# Substitutions in a minibinder against LGAS_1451

The target was UPF0342 protein LGAS_1451 from Lactobacillus gasseri.

Target sequence: MVNIYDNANQMAKDLQETEQFKDLKKSLENLKNKPESLDLYQRMDKLQQQILAAQNSGQPLSDDVKKEYQKINEEVRNNDELKDMITKEQALFQMINDVQQAMTKPIGDLYDDLKAK

Starting binder sequence: SEEASKALFEKLKALAKRLKPFLSPEESYIFGLYVMMIFPVNSPNLTEEEVDIQLKYIMEIRKILRER

Predicted complex (target, then binder):
Amino acid sequence: MVNIYDNANQMAKDLQETEQFKDLKKSLENLKNKPESLDLYQRMDKLQQQILAAQNSGQPLSDDVKKEYQKINEEVRNNDELKDMITKEQALFQMINDVQQAMTKPIGDLYDDLKAK
Amino acid sequence: SEEASKALFEKLKALAKRLKPFLSPEESYIFGLYVMMIFPVNSPNLTEEEVDIQLKYIMEIRKILRER
């Protein structure tokens, strides 16, 4: 008898064996071993916290936030470790999106015969 | 260019909507950070006007990720 929850647990294990997951893991290890790249990641993380705080309070973004975004933009484009991580994240998120679409497609198919002509 | 940024924004917006039900709050935070980083990588020589546009797009995508 099929147990969908057992299959979901197996999928989580299988995810960790995909090239997308392994590549991202390696990229994060490389980033952590380069102080300038880790610092840049942490500055971007701090910037996200500032943007979220402004959004939650209904305040406009400060000029300091805008200047920092522009400065970080230049640094990220020239940082190999961050660019590598971003590429691996893109592939991982695309894979998750593909799995989600494949999993739920049969639900849409159930309604095909009920659509208005 | 502004056209390239809008195309990227529409792509990321659609992705955010599809992924949101699958993402925990922590994973949504990570996706938001990814969004902030991918605009700079794909947007050489940002002007101050392009910064404003990209930050607007980033905030719109975060709003989608935070709505439950």

All structures and binding outcomes here were predicted by computation, and nothing was measured.

1. The first mutant combined L15H and M36Y. In the starting binder, L15 on helix 1 touched target N97, while M36 on helix 2 lay against target M44, L47, Q48 and I51. Predicted binding strength was far lower than for the starting design, which was retained. H15 moved to target F93, and Y36 traded target Q48 and I51 for Y69. A rigid ring may have fitted this largely hydrophobic site less well than flexible methionine, though either substitution could have been responsible.

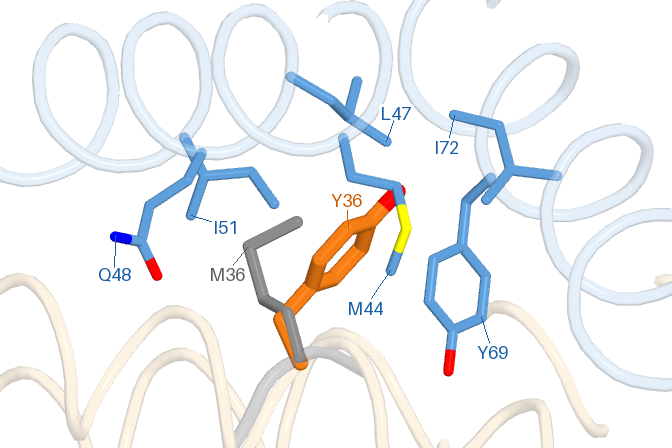
M36Y near target M44, L47, Q48, I51 and Y69, with the old side chain gray, the new one orange and target residues blue. These views use one predicted model apiece and draw its polar contacts as dashes; the text goes by what most predictions agree on, which may be fewer bonds.

2. F22Y and Y34L changed two aromatics: F22 on helix 1 touched target I96, Q100 and M103, and Y34 on helix 2 covered target I86, E89, Q90 and F93. With both present, the binder's predicted hold loosened greatly. No reliable bound arrangement emerged, so the loss of Y34's broad ring was only a possible cause.

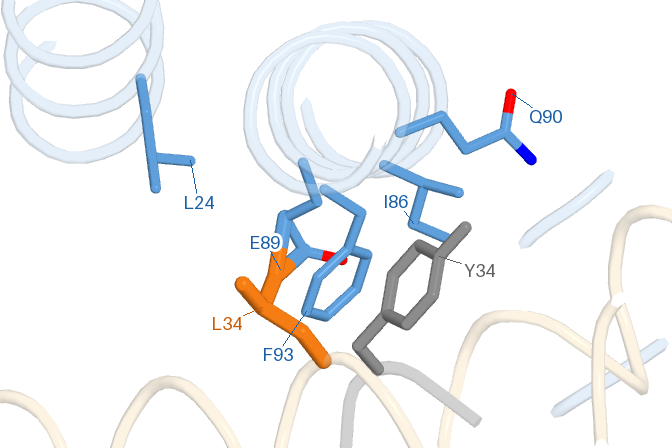
Y34L beside target I86, E89, Q90 and F93.

3. V51T and K63R both lay on helix 3, where V51 rested against target K66, Y69 and Q70, and K63 grazed target Q55. The modelled association deteriorated sharply, and the binder could not be placed with confidence. Threonine may have put a hydroxyl where a methyl packed better, but there were no dependable contacts to check.

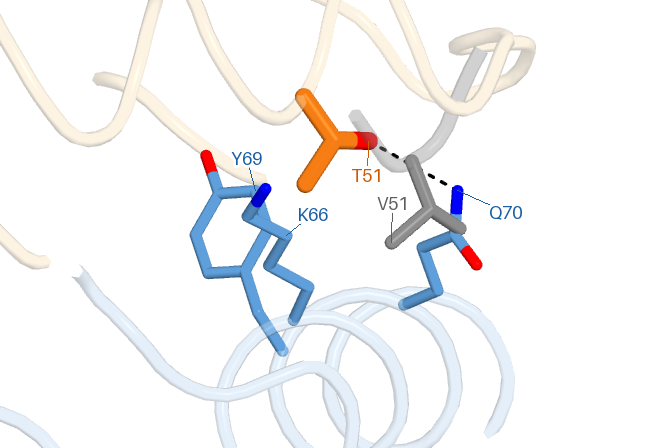
V51T beside target K66, Y69 and Q70.

4. R18N replaced a helix 1 arginine lying against target N97, and R66K a helix 3 arginine that touched target L52 and hydrogen-bonded to N56. The pair seemed inconsequential for predicted binding and was not kept. N18 hydrogen-bonded to target N97 and, through its backbone, Q100, while K66 preserved the N56 bond. Other polar residues could apparently serve at both positions.

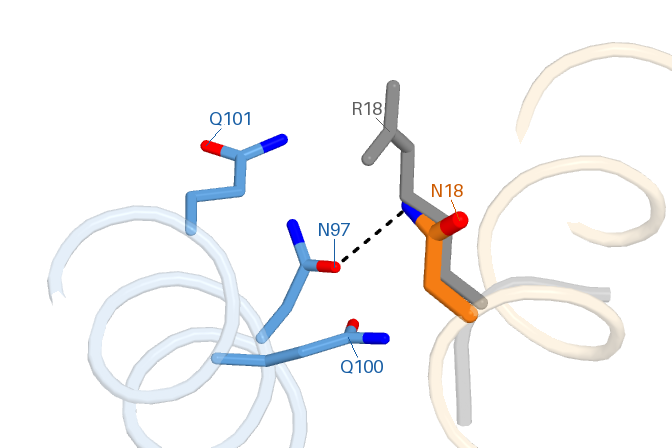
R18N beside target N97, Q100 and Q101.

5. Y34R removed the ring covering target I86, E89, Q90 and F93, and R66N shortened the side chain reaching target L52 and N56. Together they weakened predicted binding. R34 formed a salt bridge with target E89 and a hydrogen bond to Y41 but left I86, Q90 and F93, while binder N66 made no bond to target N56. The new polar contacts probably did not repay those losses.

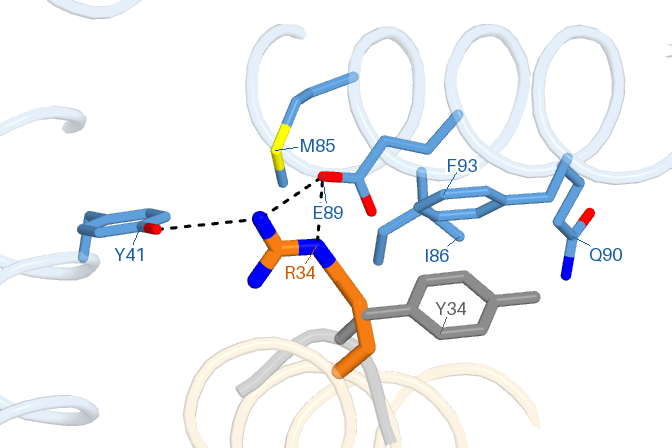
Y34R among target Y41, M85, E89 and F93.

6. M59Q and R62N altered helix 3, where M59 touched target Q55 and L61, and R62 lay along target Q48 and L52. Predicted recognition improved over the starting design, and this became the best design so far. Q59 kept the methionine's contacts and added target I51, while N62 hydrogen-bonded to target Q48 and stayed against L52. That pairing of amides plausibly helped, although neither substitution was tested alone.

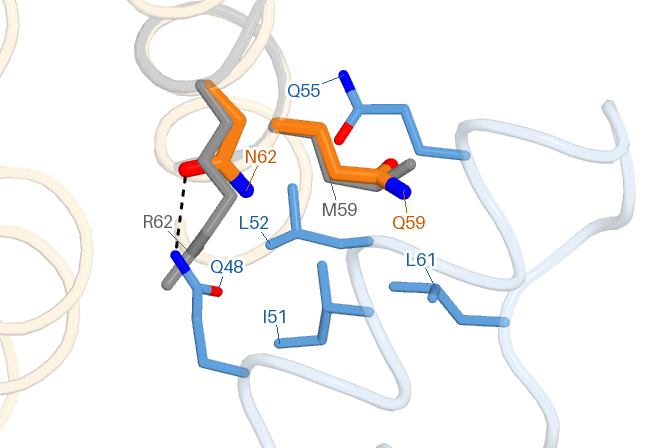
M59Q and R62N beside target Q48, I51, L52, Q55 and L61.

7. M36V shortened the side chain against target M44, L47 and Q48, and D52Y replaced the helix 3 aspartate salt-bridged to target K66. Computed binding strength fell far below that of the best design so far, with no trustworthy placement of the binder. Valine lacks methionine's reach and tyrosine lacks the charge, so either loss could have mattered.

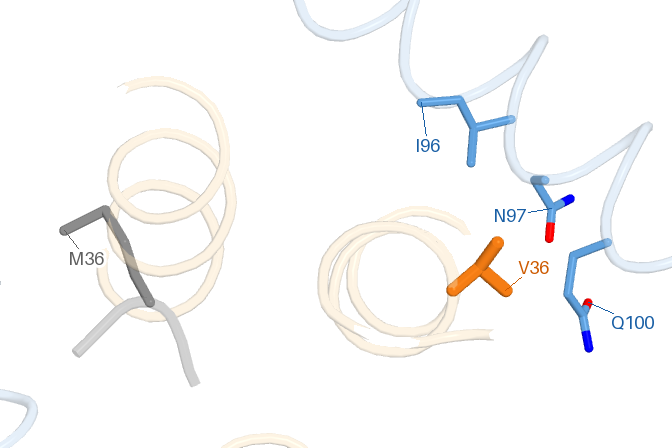
M36V with the old binder laid onto the new pose, near target I96, N97 and Q100.

8. R18T and Q59Y came next. R18 now only brushed target N97, Q100 and Q101, whereas Q59 sat against target I51, Q55 and L61. With this pair, the predicted hold loosened. T18 hydrogen-bonded to target N97, but Y59 kept only target Q55, and binder V51 lost target K66 and Y69. The bulky ring may have disturbed the seating of helix 3.

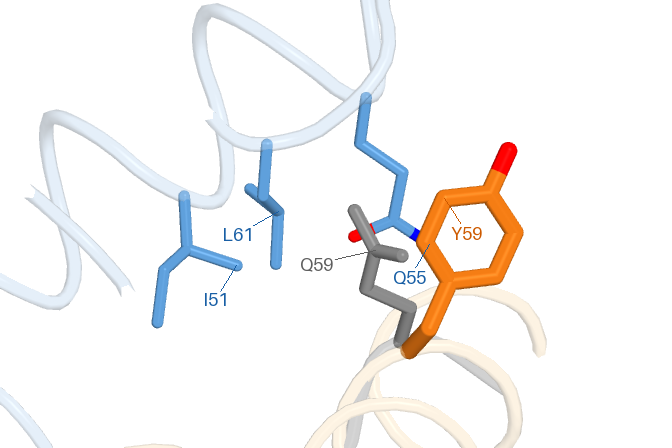
Q59Y beside target I51, Q55 and L61.

9. L33F and P40L changed helix 2, where L33 touched target Y41 and Q48, and P40 touched target Y69, N73 and V76. The modelled association improved, and both were carried forward. F33 lay against target Y41, M44 and D45, while L40 met target Y69, I72 and N73 and made a backbone hydrogen bond to N73. Binder G32 gained a backbone bond to target Q48, and binder V41 reached target K83 and I86. The larger side chains, perhaps helped by release of proline's backbone constraint, seemed to seat the helix better.

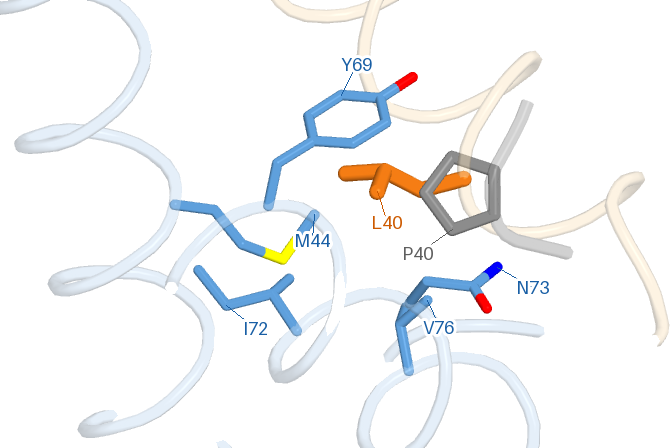
P40L among target Y69, I72, N73 and V76.

10. L15M and R66K replaced a leucine touching target N97 and an arginine now only skimming target L52 and N56. They appeared to make little difference to predicted binding and were set aside. M15 spread onto target F93 and Q94, and K66 hydrogen-bonded to target N56. Losses elsewhere, including binder I38 against target I86, may have offset these gains.

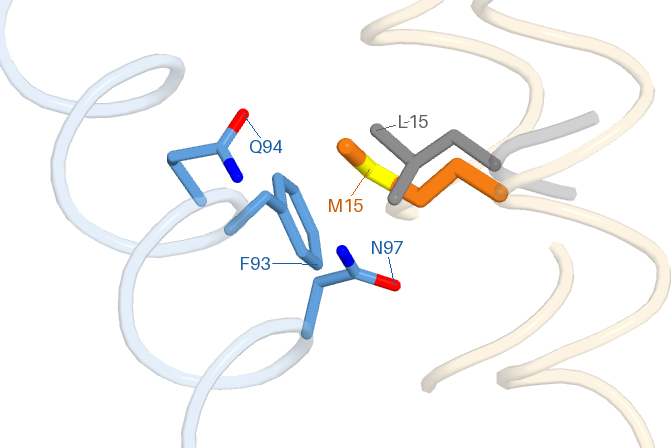
L15M beside target F93, Q94 and N97.

11. F22H changed the ring against target Q100, and N62L replaced the amide that bonded to target Q48 and touched L52. The substitutions weakened computed binding. H22 still met target Q100 and L62 still met target L52, but target Q48 lost its contacts with binder positions 32, 36 and 62. Leucine's side chain cannot hydrogen-bond, so a less well satisfied Q48 was a likely contributor.

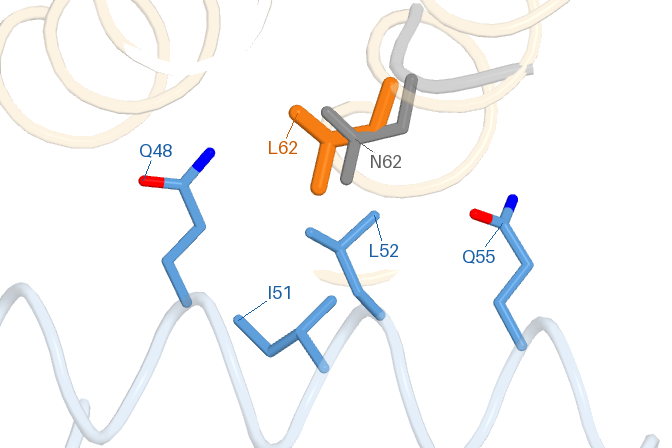
N62L beside target Q48, I51, L52 and Q55.

12. G32H added a side chain where the helix 2 backbone bonded to target Q48, and D52R reversed the charge facing target K66. Predicted recognition was poorer than in the best design so far. H32 bonded to target Q48 and touched L52, but binder M36 lost target L47 and Q48, and binder R52 found no stable partner. Crowding, the lost salt bridge or both could have explained it.

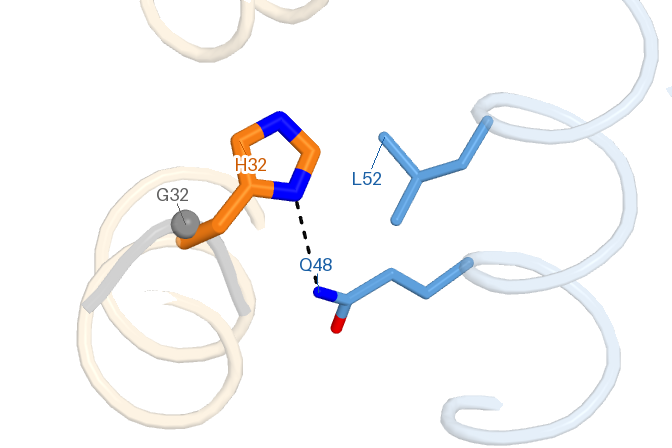
G32H beside target Q48 and L52.

13. M36H and F39W lay on helix 2, where M36 contacted target M44, L47 and Q48, and F39 scarcely reached target Y69. Predicted binding strength was far lower than for the best design so far. H36 touched only target L47 and Y69, W39 remained marginal, and binder R18, Y29 and G32 lost hydrogen bonds. This again suggested a preference for methionine at 36, though its replacement was never isolated.

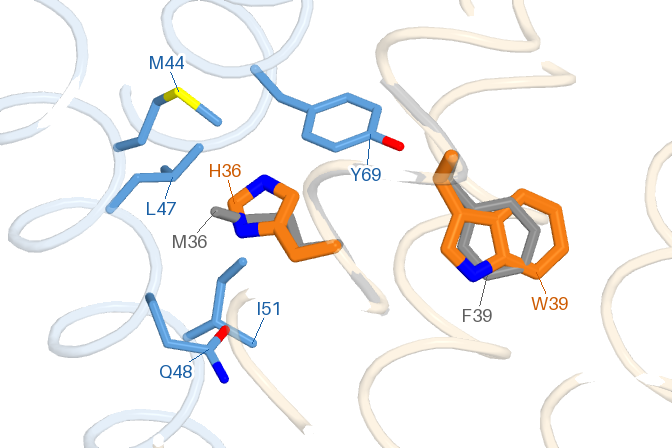
M36H and F39W near target M44, L47, Q48 and Y69.

14. M37A trimmed a helix 2 side chain lying on target M44, M85 and I86, and R66S trimmed one hardly touching target L52 and N56. The predicted hold stayed about the same, and neither was kept. A37 retained only target I86, and S66 had no lasting contact. New contacts from binder V41 and P44 to target V76 and R77 may have compensated.

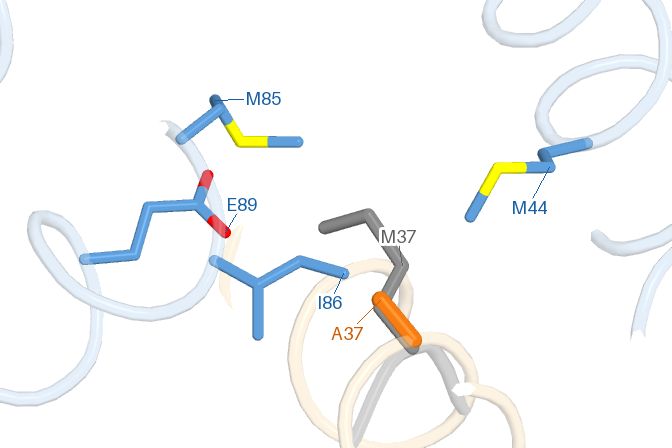
M37A beside target M44, M85, I86 and E89.

15. L15M returned with M37K, replacing the leucine against target N97 and the methionine against target M44, M85 and I86. The modelled association seemed to improve slightly, making this the best design so far. M15 added target F93, while K37 kept the methionine's contacts and formed a salt bridge with target E89. Lysine's hydrocarbon stem and charged tip probably suited this mixed surface. The earlier neutral result for L15M pointed toward K37, but that mutant had also carried R66K.

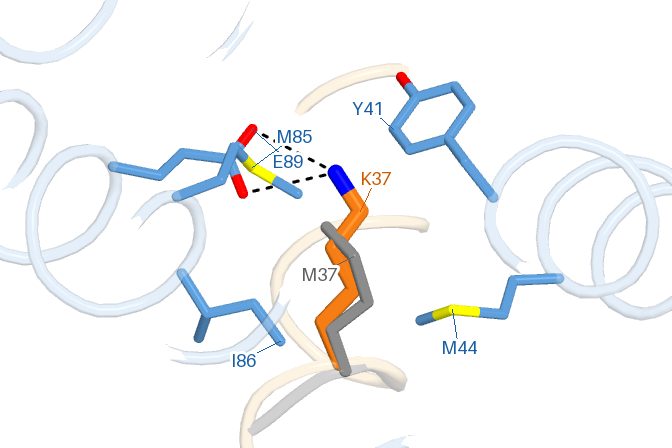
M37K among target M44, M85, I86 and E89.

16. F39L replaced the ring grazing target Y69, and N62Q lengthened the amide contacting target Q48 and L52. The pair seemed neutral for predicted binding and was not adopted. L39 stayed marginal, while Q62 kept the hydrogen bond to target Q48 and added I51. Set beside N62L, this suggested that the amide mattered more than its exact reach.

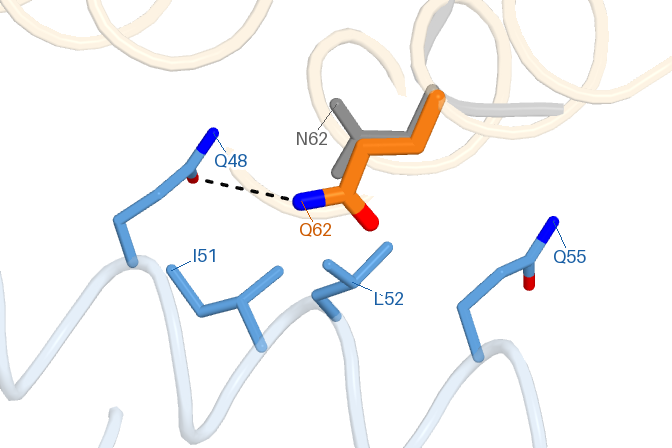
N62Q beside target Q48, I51, L52 and Q55.

17. R18H and I38L changed an arginine now contacting target N97, Q100 and Q101, and a helix 2 isoleucine against target Q90. They left computed binding essentially as it was and were not retained. H18 hydrogen-bonded to target Q101, and L38 still met target Q90, so each apparently stood in adequately for its predecessor.

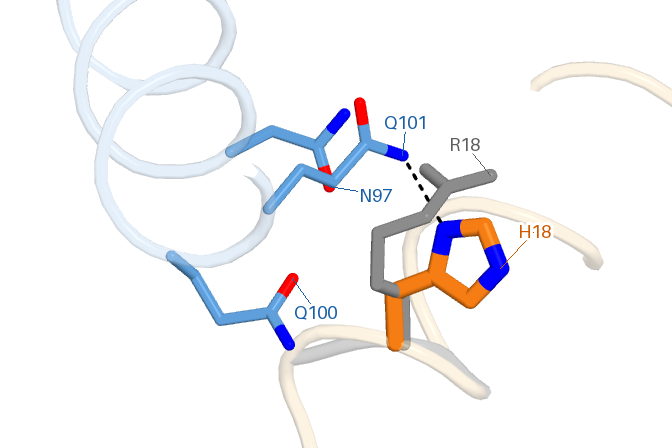
R18H beside target N97, Q100 and Q101.

18. F33K replaced the ring against target Y41, M44, D45 and Q48, while Q59M restored methionine where glutamine met target I51, Q55 and L61. Predicted recognition was about equal to that of the best design so far, which stayed unchanged. K33 gave up target Y41 and M44 for a salt bridge with D45, perhaps an even exchange. M59 kept the packing but lost a hydrogen bond to the backbone of target I51.

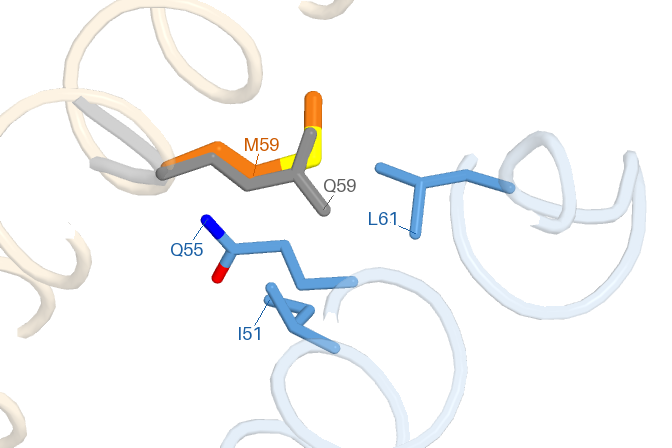
Q59M beside target I51, Q55 and L61.

The best design overall was mutant 15, carrying L15M, L33F, M37K, P40L, M59Q and R62N. It was predicted to bind far better than the starting design, with a confidently modelled interface.

Final sequence: SEEASKALFEKLKAMAKRLKPFLSPEESYIFGFYVMKIFLVNSPNLTEEEVDIQLKYIQEINKILRER

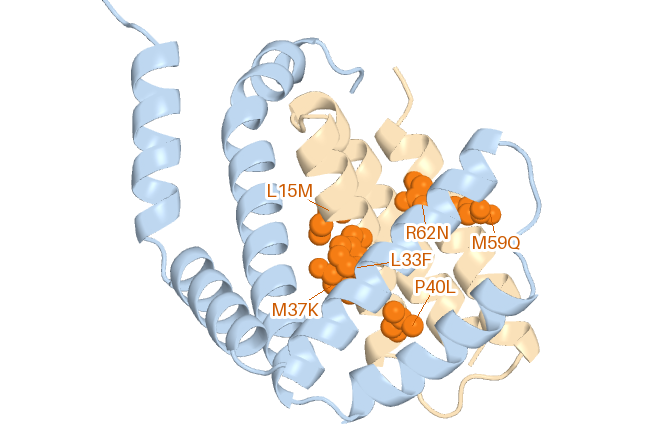
The final complex, with the target pale blue, the binder pale orange and side chains that differ from the start as orange spheres.

The predictions favored a binder whose helix 2 carried much of the packing: flexible M36 against target M44, L47 and Q48, aromatic Y34 against target E89, Q90 and F93, and leucine at 40 against target Y69, I72 and N73. Lysine at 37 suited target E89, though the predicted gain was slight, and position 33 accepted phenylalanine or lysine. On helix 3, they favored an amide at 62 for target Q48, glutamine or methionine at 59, valine at 51, and aspartate at 52 opposite target K66. Binder positions 18 and 66 were more permissive.

The predictions argued against rings or valine at binder position 36, bulky rings at 32 or 59, and loss of the Y34 ring, the D52 charge or the amide at 62. More polar replacements for binder L15, F22 and V51 also appeared only in poorer mutants. Because every mutant carried two substitutions, each preference at a single position remained an inference.